Mutating a minibinder against a SnoaL-like domain-containing protein

The starting design was a 66-residue minibinder that laid its third helix against the target, a SnoaL-like domain-containing protein. All structures and binding effects here are model predictions, and experiments might show something different.

Target sequence: MTTEITAYDPTRLPAPVLSYLDARDENRYADARVLFAPAATVLDDGRTYQGTDEIGAWIERSSDEYEYTATRIGQRTDDESSITVQIRLDGNFPGGTVTLRYQFELEEDQITRLEIEV

Starting binder sequence: LLRTEAELKAMSLEELEVLDAEVRRYFRENAGANDPYFRAVASMQMIVEQLMGYKWLRERRERRAQ

A model of the two together, with the target as the first chain:
């Protein structure tokens, strides 16, 4: 019945998901970009980025400078090819904190879709 | 004042700021309330604040890129 989010455990993440999150935390843009399938889609709070060129630009734009910390706090395996990771941002923005759901869809060890929602 | 989560997610930052102000006025006018409607508005406000924070971050990133 319930698909509750459980505590973050990187040993249960699919390898491309963990690699993506690590690359983003370490500002390794090319390493993050190559984890997406050629026709992948990112939906960032309703804004769509299609294909690796747009996604690459989105990665660089969304990785920068304004000081917040990202903490991986939870996860949920939605099905055999889908996983949600809960990530909390804390920093100097209105409200000071926001919890996001990163919803990944995978095929053949590539990310085919990433949706980010509040 | 109540919106669904889907409706809130579709709102722009500017629209959310207007709703936030209306909700804060409602709280001031109803201080001490604990009826089901008041509690529903309070729960919605938590979502509104989250959405405002993330949309603000995204808009700043886009301005810096351009």
């Amino acid at each position: 019945m319930t698909t509750e989010i459980t505590a973050y455990d990187p040993t249960r993440l699919p390898a491309p998901v963990l690699s993506y999150l690590d690359a983003r935390d370490e500002n390794r843009y090319a390493d993050a970009r190559v984890l997406f399938a050629p026709a992948a889609t990112v939906l960032d709070d309703g804004r769509t980025y299609q294909g690796t060129d747009e996604i690459g630009a989105w990665i660089e734009r969304s990785s920068d400078e304004y000081e917040y910390t990202a903490t991986r706090i939870g996860q949920r395996t939605d099905d055999e090819s889908s996983i949600t990771v809960q990530i909390r941002l804390d920093g100097n923005f209105p409200g000071g904190t926001v919890t996001l759901r990163y919803q990944f869809e995978l095929e053949e060890d590539q990310i085919t879709r990433l949706e980010i929602e509040v | 004042l109540l919106r669904t989560e889907a409706e809130l997610k579709a709102m722009s930052l500017e629209e959310l700021e207007v709703l936030d102000a209306e909700v804060r006025r409602y709280f001031r006018e109803n201080a001490g309330a604990n009826d089901p409607y008041f509690r529903a508005v309070a729960s919605m406000q938590m979502i509104v604040e989250q959405l405002m924070g993330y949309k603000w971050l995204r808009e700043r990133r886009e301005r810096r890129a351009q």

Binder Tyr54 sat among the target's hydrophobic Leu89, Leu100 and Ile116, while binder Trp56 and Leu57 leaned against target Phe93. Charged residues along the same helix faced target Asp45, Arg47 and Glu65. From helix 1, binder Lys9 reached target Glu117. Each mutant was compared with the reference, meaning the best design up to that point.

1. The first mutant combined E49I and L57I in helix 3. Binder Glu49 had no lasting contact with the target, whereas Leu57 lay against target Tyr68 and Phe93. The pair was predicted to bind better and became the reference. Ile57 kept both aromatic neighbours, and Ile49 only grazed target Pro94 and Gly95. Isoleucine's branching may suit the aromatic patch, but neither mutation was tested alone.

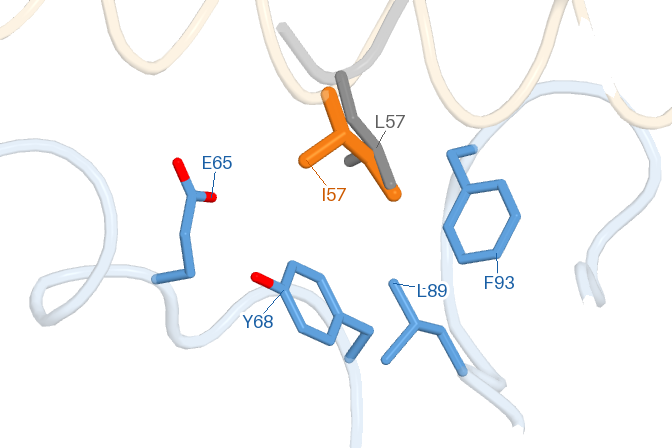
L57I beside target Tyr68 and Phe93, with the old side chain gray, the new one orange and target residues blue. These views use one predicted model apiece and draw its polar contacts as dashes; the description keeps to bonds found in a majority of the models.

2. R58V replaced a helix 3 arginine that formed a salt bridge with target Asp45 and a hydrogen bond to the Asp44 backbone, close to the target's positive Arg47. Predicted binding improved, and the mutation was carried forward. Val58 simply rested against Arg47, and binder Glu62 lost its salt bridge to that residue. Relief of repulsion between the arginines probably outweighed the lost polar bonds.

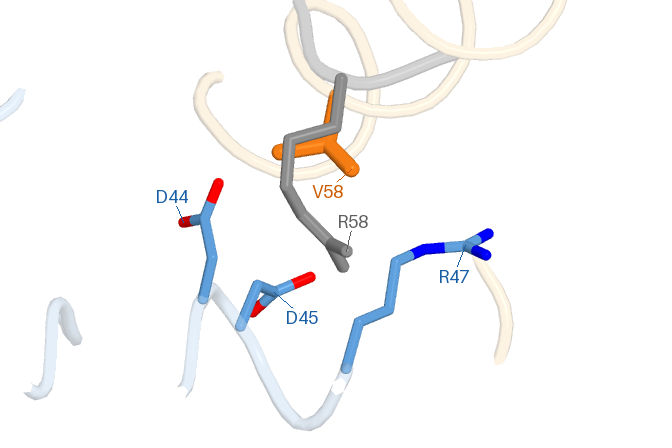
R58V with target Asp44, Asp45 and Arg47.

3. G53F put a ring on helix 3 where glycine had only brushed target Phe93 and Pro94. This mutant was predicted to bind far worse and was dropped. Phe53 reached target Phe93, Thr97 and Val98, but binder Trp56 came away from Pro94 and binder Ile57 from Phe93. The added bulk seems to have disturbed its neighbours' fit.

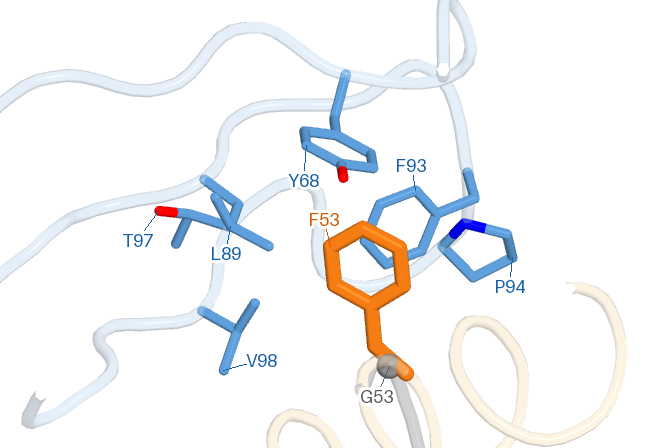
G53F among target Phe93, Pro94, Thr97 and Val98.

4. K55N and R64K came together in helix 3. Lys55 had been paired with target Asp45, and Arg64 had hydrogen-bonded to the backbone of target Arg61. The prediction was for worse binding, so the reference stood. Asn55 scarcely reached Asp45, and Lys64 only skimmed target Glu65. Asparagine is shorter than lysine and uncharged, making the lost salt bridge a plausible cause, though either mutation could have contributed.

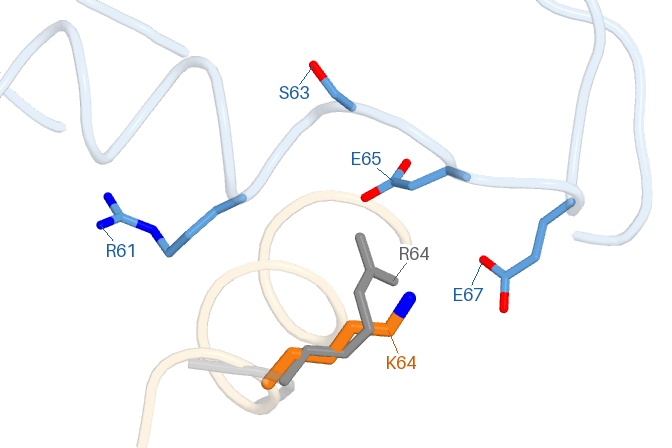
R64K near target Arg61, Glu65 and Glu67.

5. R64E reversed the charge of binder Arg64, which bonded to the backbone of target Arg61. Predicted binding was about the same, and the arginine stayed. Glu64 made no persistent target contact, so that hydrogen bond appeared dispensable. This points toward K55N as the cause of the previous result, without proving it.

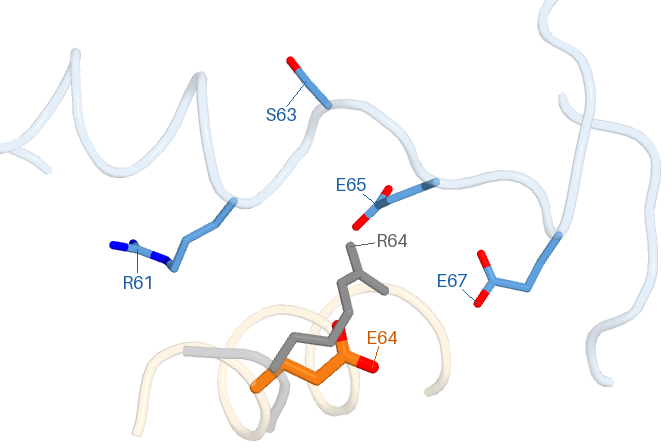
R64E near target Arg61, Glu65 and Glu67.

6. Y54E exchanged the helix 3 tyrosine that hydrogen-bonded to target Asp44 and nestled against Asp45, Leu89, Leu100 and Ile116. Binding was predicted to be far worse, and the mutant was discarded. It could not be placed reliably on the target, so its contacts are unknown. Glutamate would probably leave the hydrophobic surface uncovered while bringing negative charge near the aspartates.

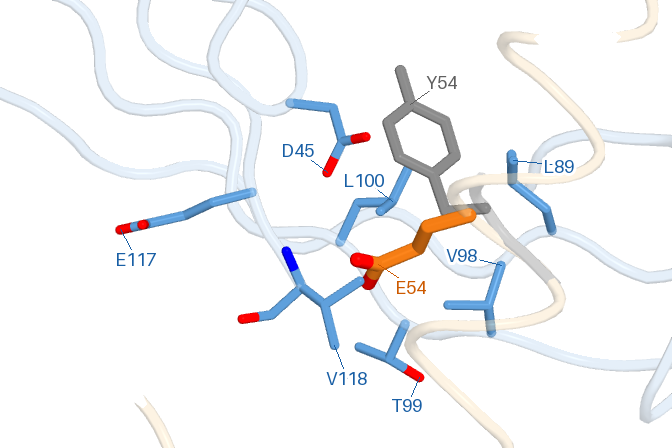
Y54E laid onto the earlier design's pose, with target Asp45, Leu89 and Leu100.

7. R61M altered binder Arg61, late in helix 3, which formed salt bridges with target Asp44 and Glu65 and touched the target's own Arg61 and Ser62. The mutant was predicted to bind worse and was not kept. Met61 lay against target Ser62 and Tyr68. Its nonpolar contacts apparently could not replace the charge pairing.

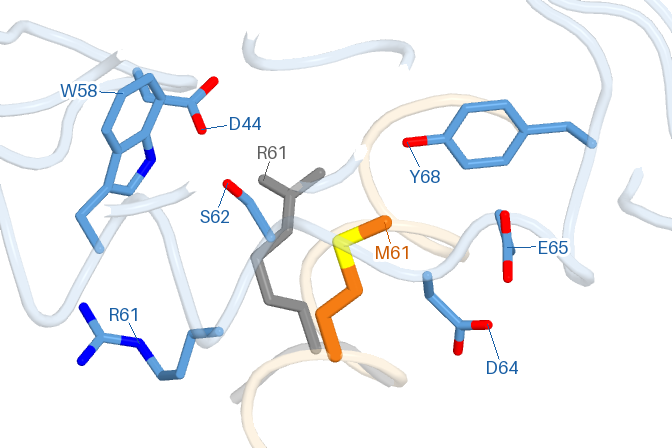
Binder R61M with target Asp44, Ser62, Glu65 and Tyr68.

8. L51Y enlarged a helix 3 leucine that touched target Val118. Predicted binding hardly moved, and the reference was retained. Tyr51 met the same valine. Elsewhere, binder Gln50 and Tyr54 gained hydrogen bonds to the target backbone, while Tyr54 lost its packing against target Asp44 and Leu89. These shifts may have cancelled out.

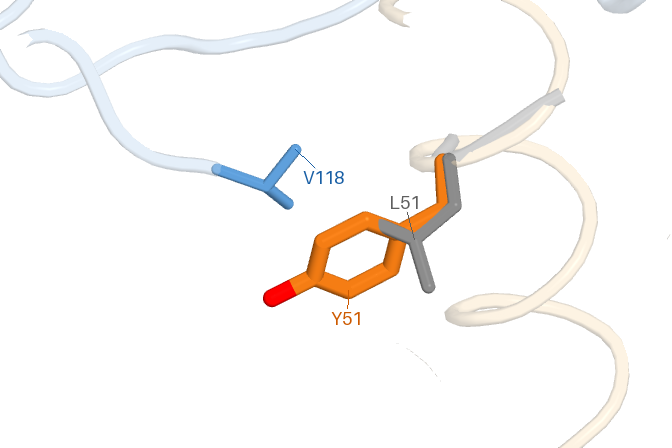
L51Y beside target Val118.

9. K55R swapped one positive side chain for another at the helix 3 position paired with target Asp45. This mutant was predicted to bind better and became the reference. Arg55 made the same salt bridge, so the contacts do not explain the gain. Arginine's broad guanidinium group may meet the carboxylate with better geometry.

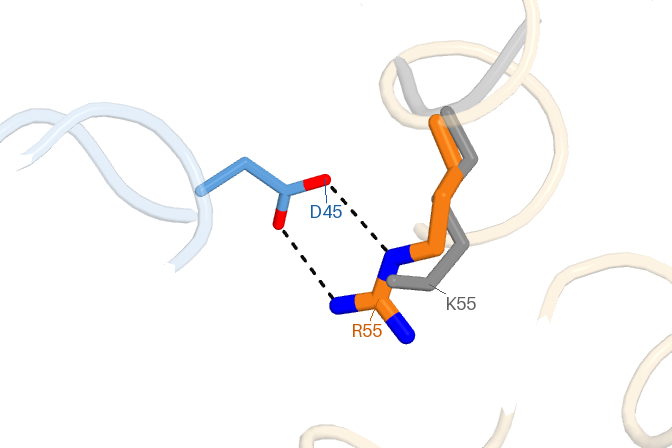
K55R beside target Asp45.

10. A33G removed a methyl group from a binder loop residue with no regular target contact. The binding prediction was essentially unchanged, and Ala33 stayed. Glycine did not engage the target either, which probably accounts for the indifference.

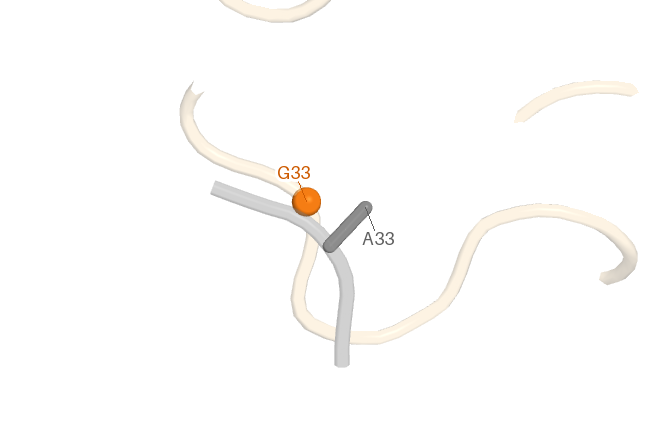
A33G in a binder loop, with no target residue close enough to draw.

11. G53F was tried on the reference that now carried Arg55, where Gly53 still lightly touched target Phe93 and Pro94. Worse binding was predicted, and glycine was retained. This time the ring met target Phe93, Pro94 and Gly95. Further along, binder Val58 left target Arg47, and binder Arg61 and Arg64 lost their salt bridges to target Glu65. In both backgrounds, making room for the ring seemed to cost contacts elsewhere.

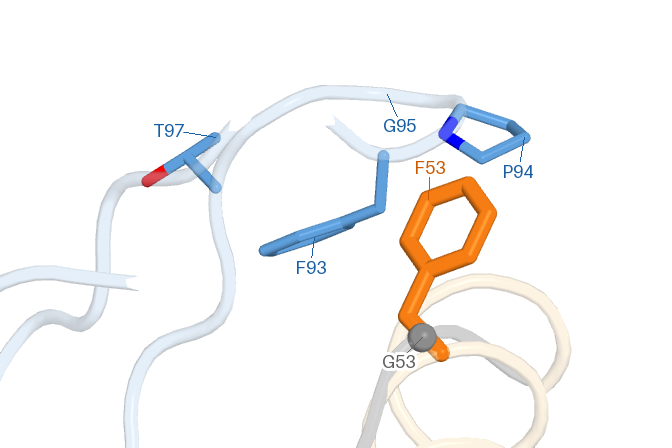
G53F with target Phe93, Pro94 and Gly95.

12. Q50Y replaced a helix 3 glutamine that touched target Val98 and hydrogen-bonded to the backbone of Thr99. The mutant was predicted to bind about as well as the reference and was not adopted. Tyr50 spread across target Thr97, Val98, Thr99 and Val118 without that bond. Broader surface contact may have compensated for its loss.

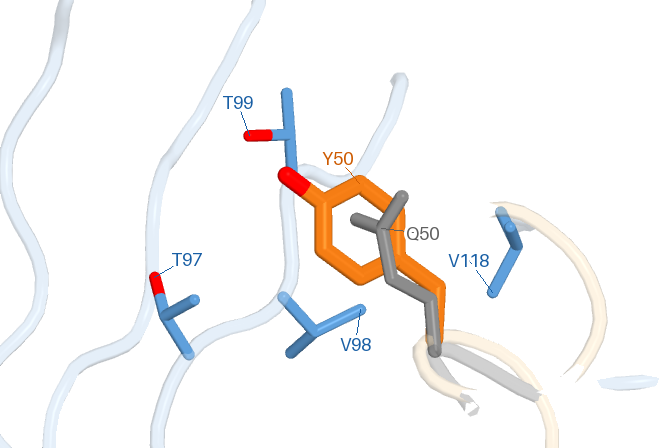
Q50Y with target Thr97, Val98, Thr99 and Val118.

13. E62Y changed a glutamate near the end of helix 3 that touched target Arg47, hydrogen-bonded to target Tyr49 and formed a salt bridge with target Arg61. Predicted binding held level, leaving the reference in place. Tyr62 preserved the Arg47 and Tyr49 interactions and lay against target Arg61. Aromatic rings often sit favorably against arginine, which may have substituted for the salt bridge.

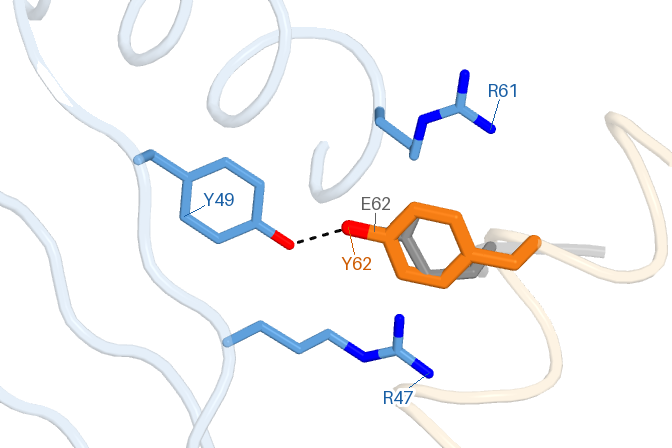
E62Y with target Arg47, Tyr49 and Arg61.

14. I57Y and E62M were combined in helix 3. Ile57 had rested on target Tyr68 and Phe93, while Glu62 engaged target Arg47, Tyr49 and Arg61. The pair was predicted to bind far worse and was rejected. Tyr57 kept Tyr68 and bonded to the backbone of target Ser62, but lost Phe93. Met62 made only faint contact with the glutamate's former partners. Both sites gave something up, so the blame cannot be assigned to either alone.

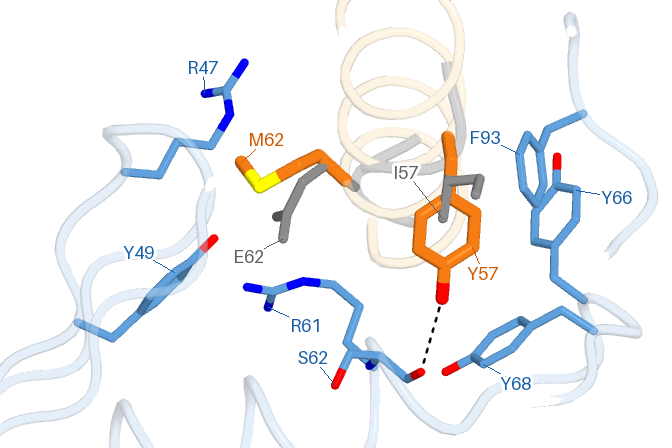
I57Y and E62M with target Arg47, Tyr49, Arg61, Ser62, Tyr68 and Phe93.

15. R61L substituted leucine for the binder arginine that bridged target Asp44 and Glu65. Predicted binding worsened, so arginine remained. Leu61 touched only target Ser62, and binder Arg64 also lost its salt bridge to Glu65. Together with the methionine mutant, this suggests that the acidic patch favors a positive partner over a hydrophobic one.

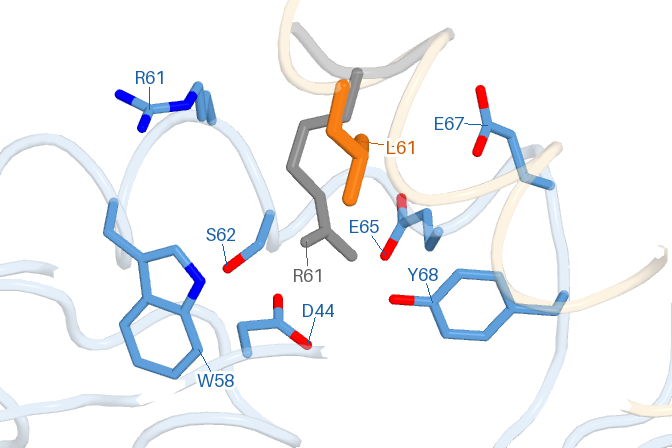
Binder R61L with target Asp44, Ser62 and Glu65.

16. R55H put histidine in place of the binder arginine paired with target Asp45. No clear change in binding was predicted, and the reference kept Arg55. His55 hydrogen-bonded to Asp45 and pressed against it, and binder Val58 gained contact there too. Since histidine is usually neutral, a well-placed hydrogen bond with close packing may serve as well as a salt bridge here.

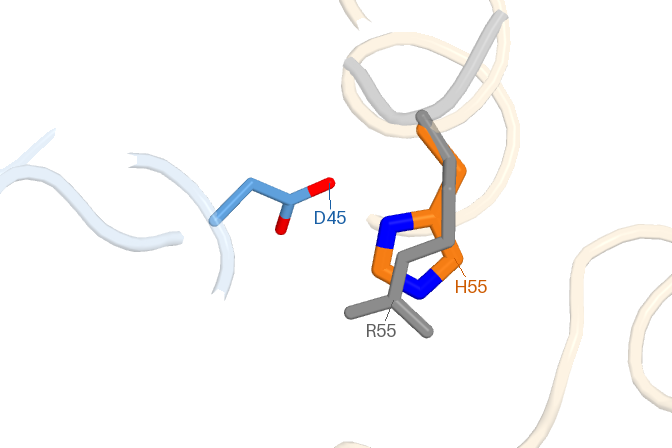
R55H beside target Asp45.

17. W56S removed the large helix 3 ring that covered target Phe93 and Pro94. The mutant was predicted to bind similarly and was not carried forward. Ser56 touched target Tyr66 and Pro94. Binder Arg60 switched its salt bridge from target Glu67 to Glu65, which binder Arg61 and Arg64 released. The tryptophan thus appeared replaceable, perhaps because nearby contacts could rearrange.

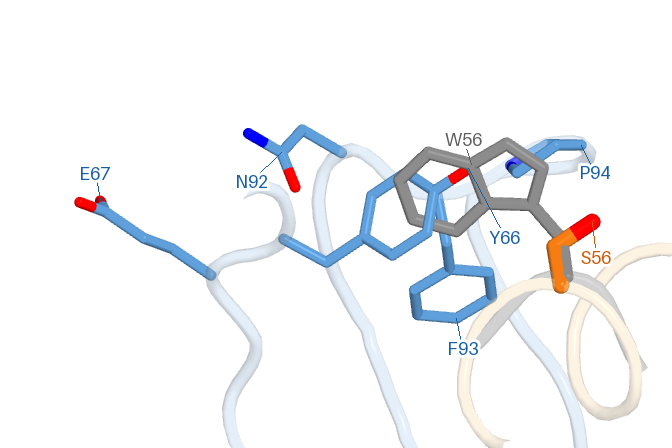
W56S with target Tyr66, Phe93 and Pro94.

18. E62Q neutralized the binder glutamate that engaged target Arg47, Tyr49 and Arg61, with little change in shape. It was predicted to bind worse and was set aside. Gln62 held on to Arg47 and Tyr49 but lost target Arg61, and binder Arg64 lost its salt bridges to target Glu65 and Glu67. Uncharged tyrosine had been tolerated, so the likely requirement is to engage target Arg61, whether by charge or with a ring.

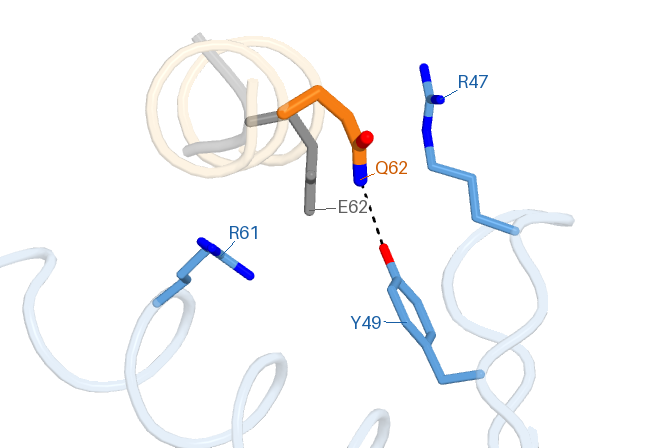
E62Q with target Arg47, Tyr49 and Arg61.

19. K9R changed the helix 1 lysine that paired with target Glu117 near the positive target Arg101. Predicted binding stayed about even, and lysine was kept. Arg9 traded the salt bridge for a hydrogen bond to the backbone of target Val118 and remained near Arg101. One polar interaction seems to have replaced another without relieving the repulsion.

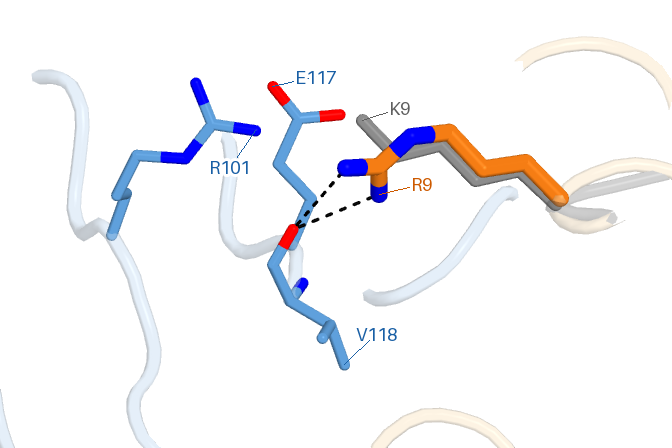
K9R with target Arg101, Glu117 and Val118.

The best design overall was mutant 9, carrying E49I, K55R, L57I and R58V. It was predicted to bind far better than the starting design, and its interface was modelled with confidence.

Final binder sequence: LLRTEAELKAMSLEELEVLDAEVRRYFRENAGANDPYFRAVASMQMIVIQLMGYRWIVERRERRAQ

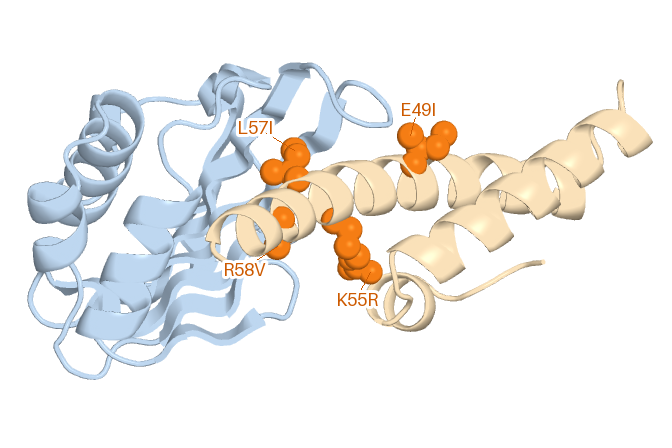
The whole final complex, with the target pale blue, the binder pale orange and the side chains that differ from the start as orange spheres.

For this target, the predictions favor a helix with a hydrophobic anchor flanked by matched polar residues. Binder Tyr54 appears to be that anchor, covering target Leu89, Leu100 and Ile116 while bonding to Asp44. Beside it, the favored arrangement has an aliphatic residue such as isoleucine at binder position 57, against target Tyr68 and Phe93, and glycine at 53. Binder position 55 does best with arginine or histidine facing target Asp45, and 58 with a small neutral valine beside target Arg47. Position 61 favors arginine for target Asp44 and Glu65, and 62 favors glutamate or tyrosine reaching both Tyr49 and Arg61 on the target. Binder positions 9, 33, 50, 51, 56 and 64 each tolerated the single mutation tried there.

The predictions argue against a bulky ring at binder position 53, an acid at 54, a positive charge at 58, hydrophobic replacements at 61 and glutamine at 62. They also disfavor K55N with R64K and I57Y with E62M, although those mutations were tested only as pairs.